Biochemist: The target is the His-Xaa-Ser system protein HxsD from Azospirillum: MPASAATQPSDVPRGAAFPFDFTVSVDTAIFPSEVVLRTCYAFSDRCHCWLESEEGARILVGFRLKAPSADPDAIRGEFGNALIDFGLRASIEEKTRAVREAIVSAALTEASAPAPVKR

The starting minibinder is: SERERDAARLRELLENMESMEDAKELNRLVSKFAGAKAKELRRFLKLLAEVRFGPPGSPELYRKFREADKRFEGMDAEEARRFIREQLSQ

A model of the two together, with the target as the first chain:
Amino acid sequence: MPASAATQPSDVPRGAAFPFDFTVSVDTAIFPSEVVLRTCYAFSDRCHCWLESEEGARILVGFRLKAPSADPDAIRGEFGNALIDFGLRASIEEKTRAVREAIVSAALTEASAPAPVKR
Amino acid sequence: SERERDAARLRELLENMESMEDAKELNRLVSKFAGAKAKELRRFLKLLAEVRFGPPGSPELYRKFREADKRFEGMDAEEARRFIREQLSQ
């Protein structure tokens, strides 16, 4: 179970100056740290995010919501969905790298030949 | 020459594409060099750009990408190059 299940209020990072509205513990074997950072950044206009390494190759993310009217459960769900979305993008980018390179290589081969001028 | 500049730009974009604008320029240059023969390949590149740089994806976008990607499923780099060269030779 990737990000969500077990880490409610007791996982406030030690030394944090503010209580968090909620926390999420993310397994980096499923979501690499770059994906976690991207996801946190996408929420930076609505949340203060604090990140700390945890044992077992996990990242703990603490959230403090900026708007008093914000619904923590809705944002937590949105964060989980965004994490999956950015993880999928990263996976697709990695899987399709060879194809993208092949397409560009083929176009460069066409660029080295004269334009369709048969003389 | 313009052709040499365009080829250099395409190589640069392959290594350092950072935005939707870069992806559109890459697709434009592929079209300029490969023309109508590259129609399917350009559509695929467009879907990749939307997946990478677009807003959070919808299930529809990922379904379209998966359908297009099936043609390449399981290919290593050499197989992909061979397939693409064959498509452009027709």

Structural biologist: Every structure and binding outcome here is computed, not measured.

Biochemist: Is the binder with Met17Leu and Ile84Leu predicted to be better, worse or tied?

Structural biologist: Worse. Met17, in a loop, grazes the target's Arg100, and Ile84, in helix 5, rests against its Ala102 and Ile103. The variant has no reliable pose, so the cause is unclear. The starting design remains our reference.

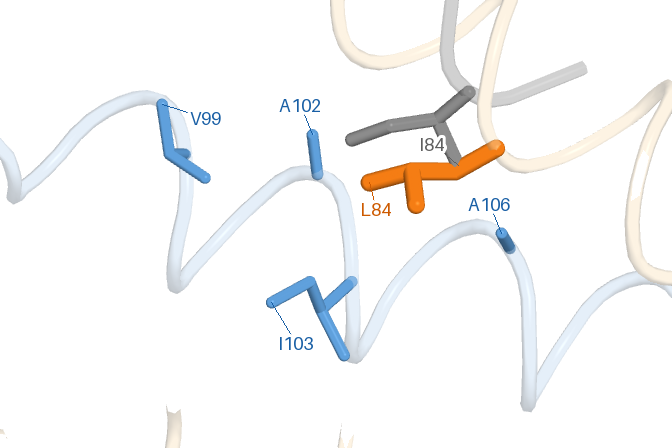
Binder mutation Ile84Leu near target Ala102 and Ile103, with the old side chain gray, the new one orange and target residues blue. In every panel, a dashed line is a polar contact in that particular model; the text goes by what most predictions agree on, which may be fewer bonds.

Biochemist: Do Arg3Ile and Tyr62Ile help, or are they a liability?

Structural biologist: A large predicted liability. Arg3, in helix 1, hydrogen-bonds to the target backbone at Glu110, Ala111 and Ala113. Tyr62, in helix 4, hydrogen-bonds to the target's Asp85 and covers Leu88 and Ile92. Isoleucine's side chain cannot make such bonds, which may matter, but no dependable pose emerges.

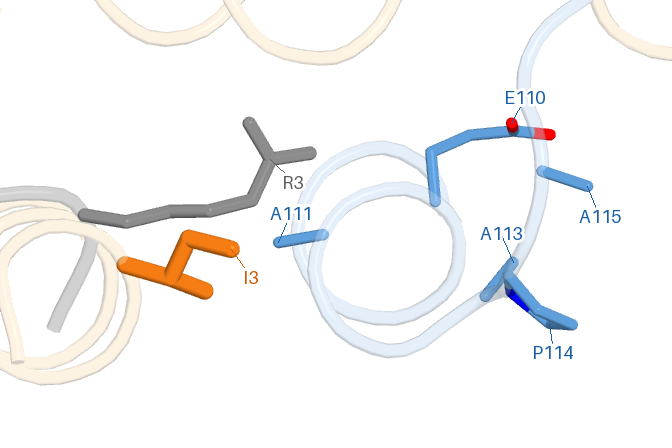
Binder mutation Arg3Ile near target Glu110, Ala111 and Ala113.

Biochemist: Does binding rise after Leu48Phe and Arg52Gln?

Structural biologist: Yes, predicted binding rises sharply. In helix 3, Leu48 touches the target's Thr96, whereas the larger phenylalanine spans Ile92, Glu93 and Arg100. Gln52 gives up a salt bridge to the target's Glu93, but escapes the like charge of Arg100 and adds a hydrogen bond to Arg89's backbone. Either mutation could contribute, and both enter the new reference.

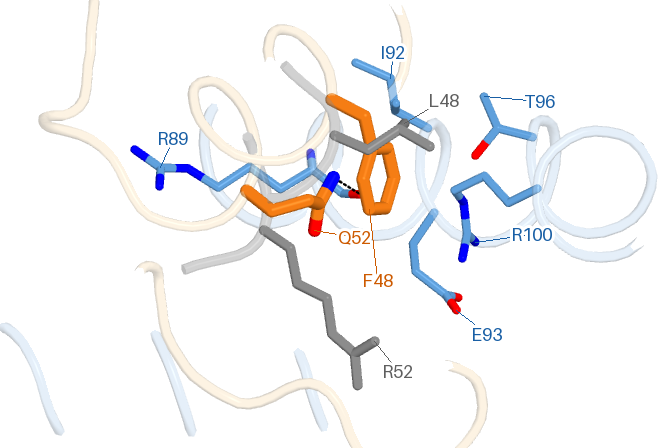
Binder mutations Leu48Phe and Arg52Gln among target Arg89, Ile92, Glu93, Thr96 and Arg100.

Biochemist: Do Gln52Trp and Ala80Val improve binding?

Structural biologist: No, the model has it weakening. Trp52 reaches the target's Arg38 and Glu93 but loses glutamine's hydrogen bond to the Arg89 backbone. Position 80, in helix 5, meets the target's Val99 either way. This step cannot separate their effects, and neither is kept.

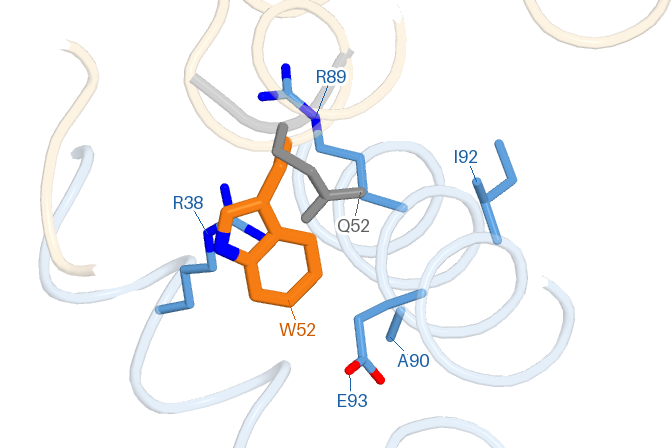
Binder mutation Gln52Trp near target Arg38, Arg89 and Glu93.

Biochemist: How do Arg11Tyr and Pro55Trp compare with the reference?

Structural biologist: Worse, by prediction. Tyr11, in helix 1, adds the target's Val104 to an existing Leu108 contact. Loop residue Pro55 only brushes the target's Arg89, while tryptophan spreads over Ala82, Asp85, Phe86 and Arg89. The added contacts don't explain the decline, though losing proline might loosen the loop.

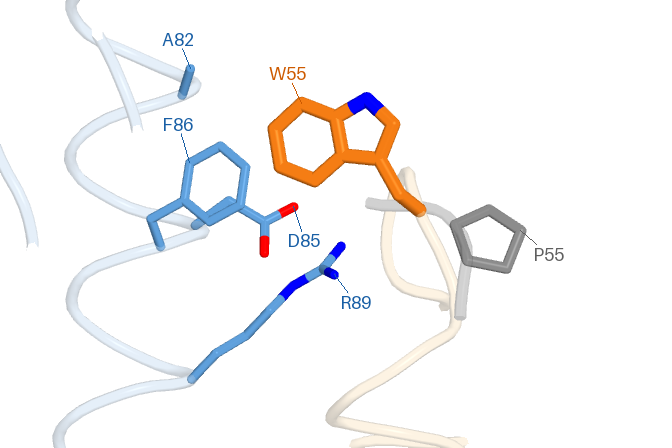
Binder mutation Pro55Trp beside target Ala82, Asp85, Phe86 and Arg89.

Biochemist: Is Gln52Arg, on its own, an asset or a liability?

Structural biologist: A predicted liability. The salt bridge to the target's Glu93 returns, but glutamine's close fit against Arg89 and its bond to that residue's backbone disappear. With Phe48 unchanged, this shows that glutamine itself contributes, so it stays.

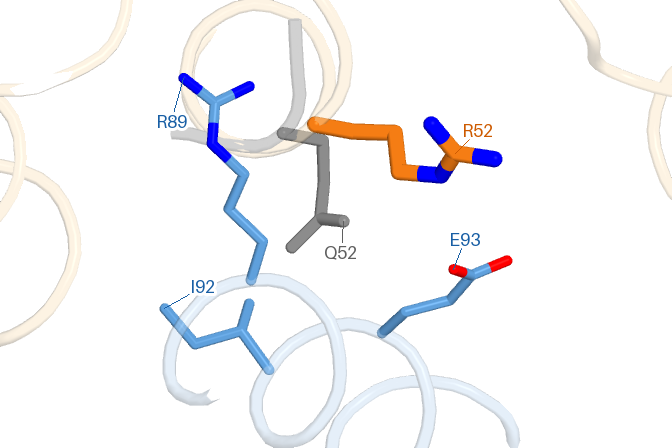
Binder mutation Gln52Arg near target Arg89, Ile92 and Glu93.

Biochemist: Does binding go up with Leu45Phe and Tyr62Asn?

Structural biologist: No, it falls steeply in the model. Phe45, in helix 3, keeps leucine's contacts with the target's Arg100 and Ile103. The small, polar Asn62 has no stable partner, leaving the target's Leu88 and Ile92 without tyrosine's ring. I suspect that loss, although the mutations aren't tested apart.

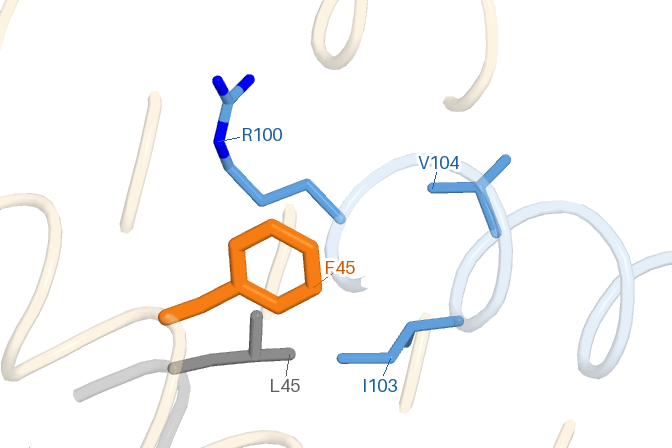
Binder mutation Leu45Phe beside target Arg100, Ile103 and Val104.

Biochemist: Do Ala34Arg and Phe65Gln strengthen binding?

Structural biologist: No, the prediction is far worse, with no trustworthy pose. In the reference, Ala34 of helix 2 skims the target's Glu110, and Phe65 of helix 4 covers its Ile92 and Thr96. Polar glutamine may be a poor substitute there, but Arg34 could also be responsible.

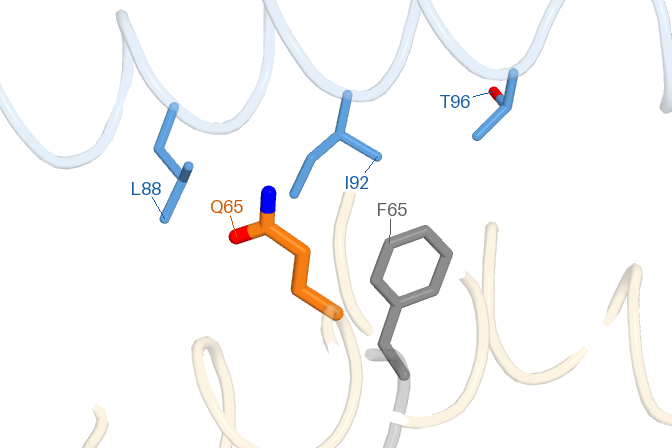
Binder mutation Phe65Gln near target Leu88, Ile92 and Thr96, with the variant superimposed on the reference pose.

Biochemist: Better, worse or tied for Ala80Val alone?

Structural biologist: A predicted tie. Valine meets the target's Val99 just as alanine does, and the extra bulk brings no evident benefit. The reference keeps alanine.

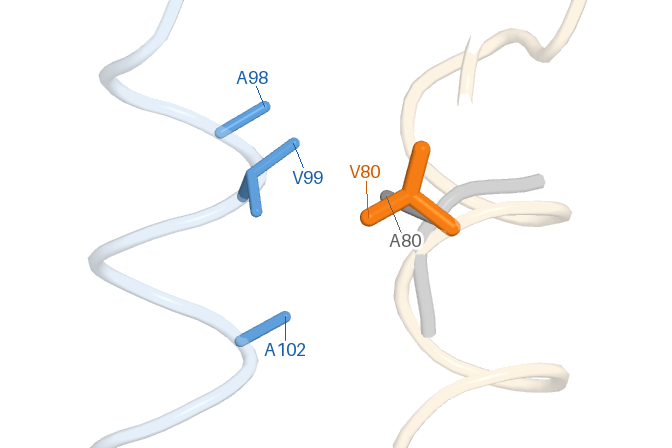
Binder mutation Ala80Val near target Ala98, Val99 and Ala102.

Biochemist: Do Leu41Phe and Gln52Trp help or hurt?

Structural biologist: Neither; they compute as neutral. Phe41, in helix 3, keeps leucine's contact with the target's Ile103. Trp52 again trades the bond to the target's Arg89 backbone for contacts with Arg38 and Glu93. The contacts don't explain why this pairing fares better than the one with Val80. The reference stands.

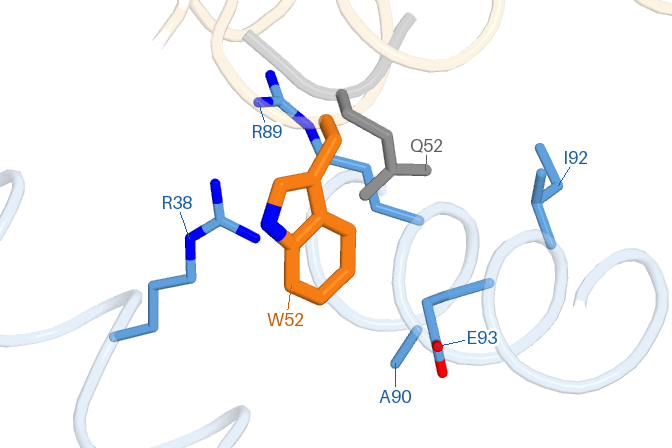
Binder mutation Gln52Trp beside target Arg38, Arg89 and Glu93.

Biochemist: Does binding increase after Leu10Ala and Phe44Arg?

Structural biologist: No, a large drop is predicted. In helix 1, Leu10 nestles against the target's Val104 and Leu108, while alanine scarcely reaches Val104. In helix 3, Phe44 covers the target's Thr96, Val99 and Ile103, while arginine finds no lasting contact. Both remove nonpolar packing, the likely cost.

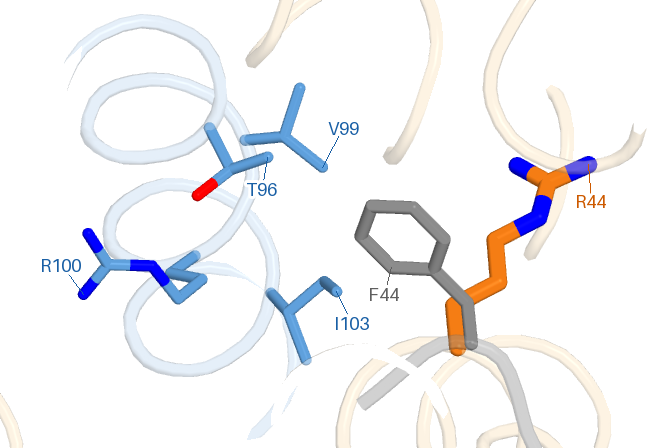
Binder mutation Phe44Arg near target Thr96, Val99, Arg100 and Ile103.

Biochemist: Does Leu10Ile improve binding?

Structural biologist: No, it is expected to weaken it. Isoleucine retains the target's Leu108 but loses Val104. The two side chains are equal in size, so shape probably matters: isoleucine branches closer to the backbone. Leucine stays.

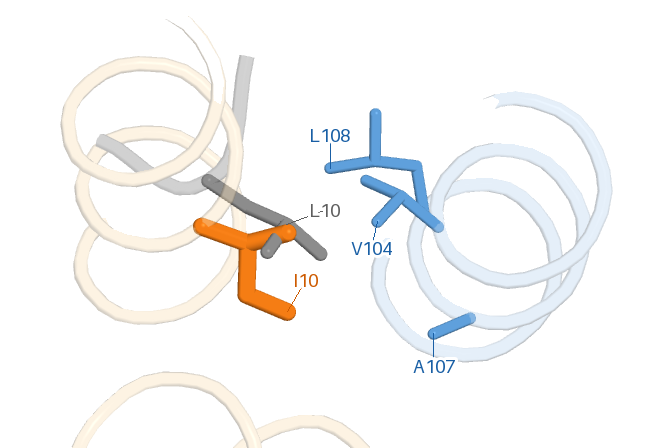
Binder mutation Leu10Ile near target Val104, Ala107 and Leu108.

Biochemist: Where does Arg3Tyr stand against the reference?

Structural biologist: About level in the prediction, so it isn't adopted. Tyrosine still leans on the target's Ala111 but loses the hydrogen bonds to the backbone of Ala111 and Ala113. Those bonds seem dispensable here, which casts doubt on blaming them for the earlier Arg3Ile and Tyr62Ile result.

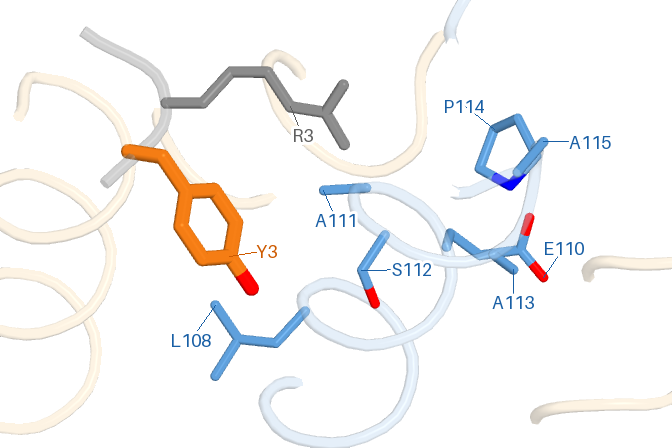
Binder mutation Arg3Tyr beside target Glu110, Ala111 and Ala113.

Biochemist: Are Phe48Arg and Phe72Leu a gain or a liability?

Structural biologist: A severe liability in the model, which finds no convincing pose. Phe48 normally spans the target's Ile92, Glu93 and Arg100, and Phe72, in helix 4, contacts its Val99. Arginine might be repelled by Arg100, and leucine might fall short of Val99, but neither effect is isolated.

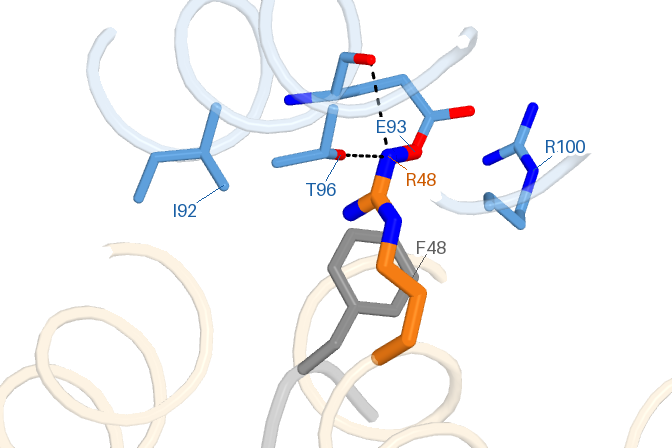
Binder mutation Phe48Arg among target Ile92, Glu93, Thr96 and Arg100.

Biochemist: Does binding rise with Ala34Pro?

Structural biologist: No, predicted binding falls. Either residue only grazes the target's Glu110, but elsewhere the binder's Arg3 loses the target's Ala111, and its Leu10 loses Val104. Proline may distort helix 2 and shift the neighboring helix.

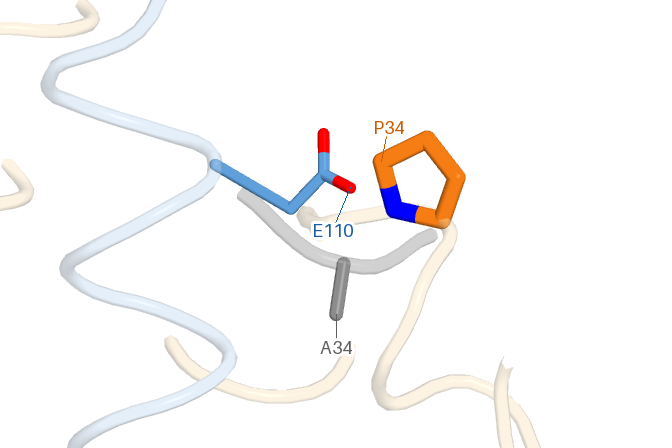
Binder mutation Ala34Pro near target Glu110.

Biochemist: Does Gln52Asp improve binding?

Structural biologist: No, it computes as worse. Aspartate forms a salt bridge with the target's Arg100, but sits near the like-charged Glu93 and loses the bond to Arg89's backbone. Both charges have now trailed glutamine, perhaps because the target offers both signs nearby. Gln52 stays.

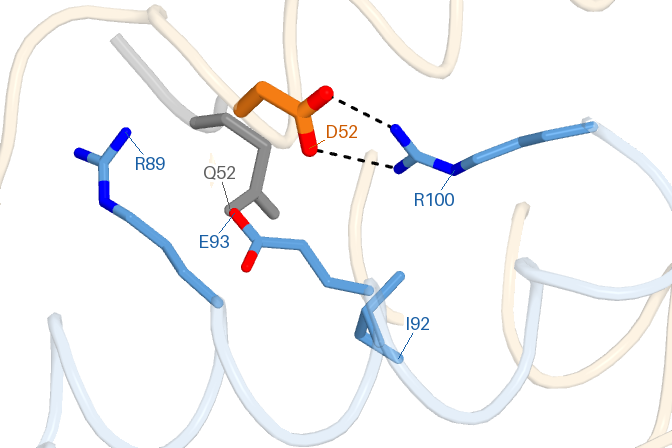
Binder mutation Gln52Asp among target Arg89, Glu93 and Arg100.

Biochemist: Is Gly57Ile better, worse or tied?

Structural biologist: Predicted to be better. This loop glycine hardly meets the target's Asp85. Isoleucine makes a backbone hydrogen bond to it and lies against Leu88 and Arg89. The binder's Val51 also regains the target's Ile92, and its Pro55 forms a backbone hydrogen bond to Arg89. The side chain plausibly fills a gap and steadies the loop. This becomes the reference.

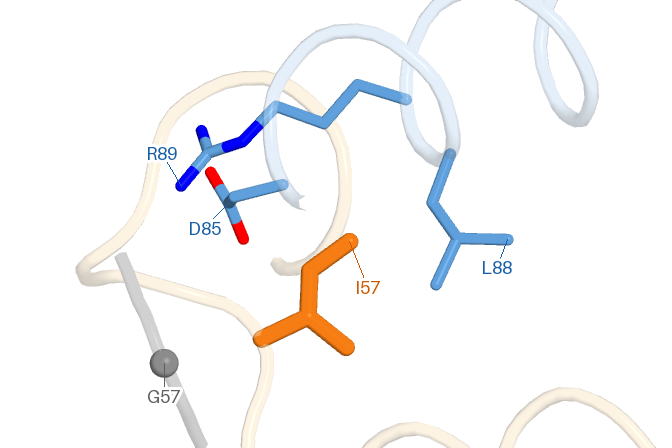
Binder mutation Gly57Ile beside target Asp85, Leu88 and Arg89.

Biochemist: Which design is best overall?

Structural biologist: The one carrying Leu48Phe, Arg52Gln and Gly57Ile, predicted to bind far better than the start, with a confidently modelled interface: SERERDAARLRELLENMESMEDAKELNRLVSKFAGAKAKELRRFLKLFAEVQFGPPISPELYRKFREADKRFEGMDAEEARRFIREQLSQ

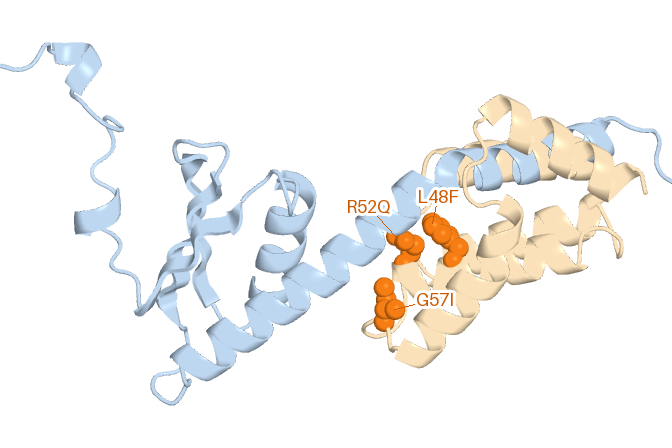
The final complex, with the target pale blue, the binder pale orange and side chains that differ from the start as orange spheres.

Biochemist: What does this target want from a binder?

Structural biologist: The predictions favor nonpolar cover along its helical surface from Leu88 to Ala111. On the binder, that means aromatic rings at 44, 48, 62, 65 and 72 facing the target's Leu88 to Arg100, although that evidence comes from paired mutations. Leucine at binder position 10 spans the target's Val104 and Leu108, while Leu41, Leu45 and Ile84 meet its Ile103. Around the target's Asp85 and Arg89, the predictions favor backbone hydrogen bonds, with neutral glutamine at binder position 52 and isoleucine at 57. Positions 3 and 80 allow some variation.

They disfavor either charge at 52, isoleucine at 10, proline at 34, and variants that replace the interface rings with polar or charged side chains. Extra bulk or a new salt bridge does not by itself ensure better predicted binding.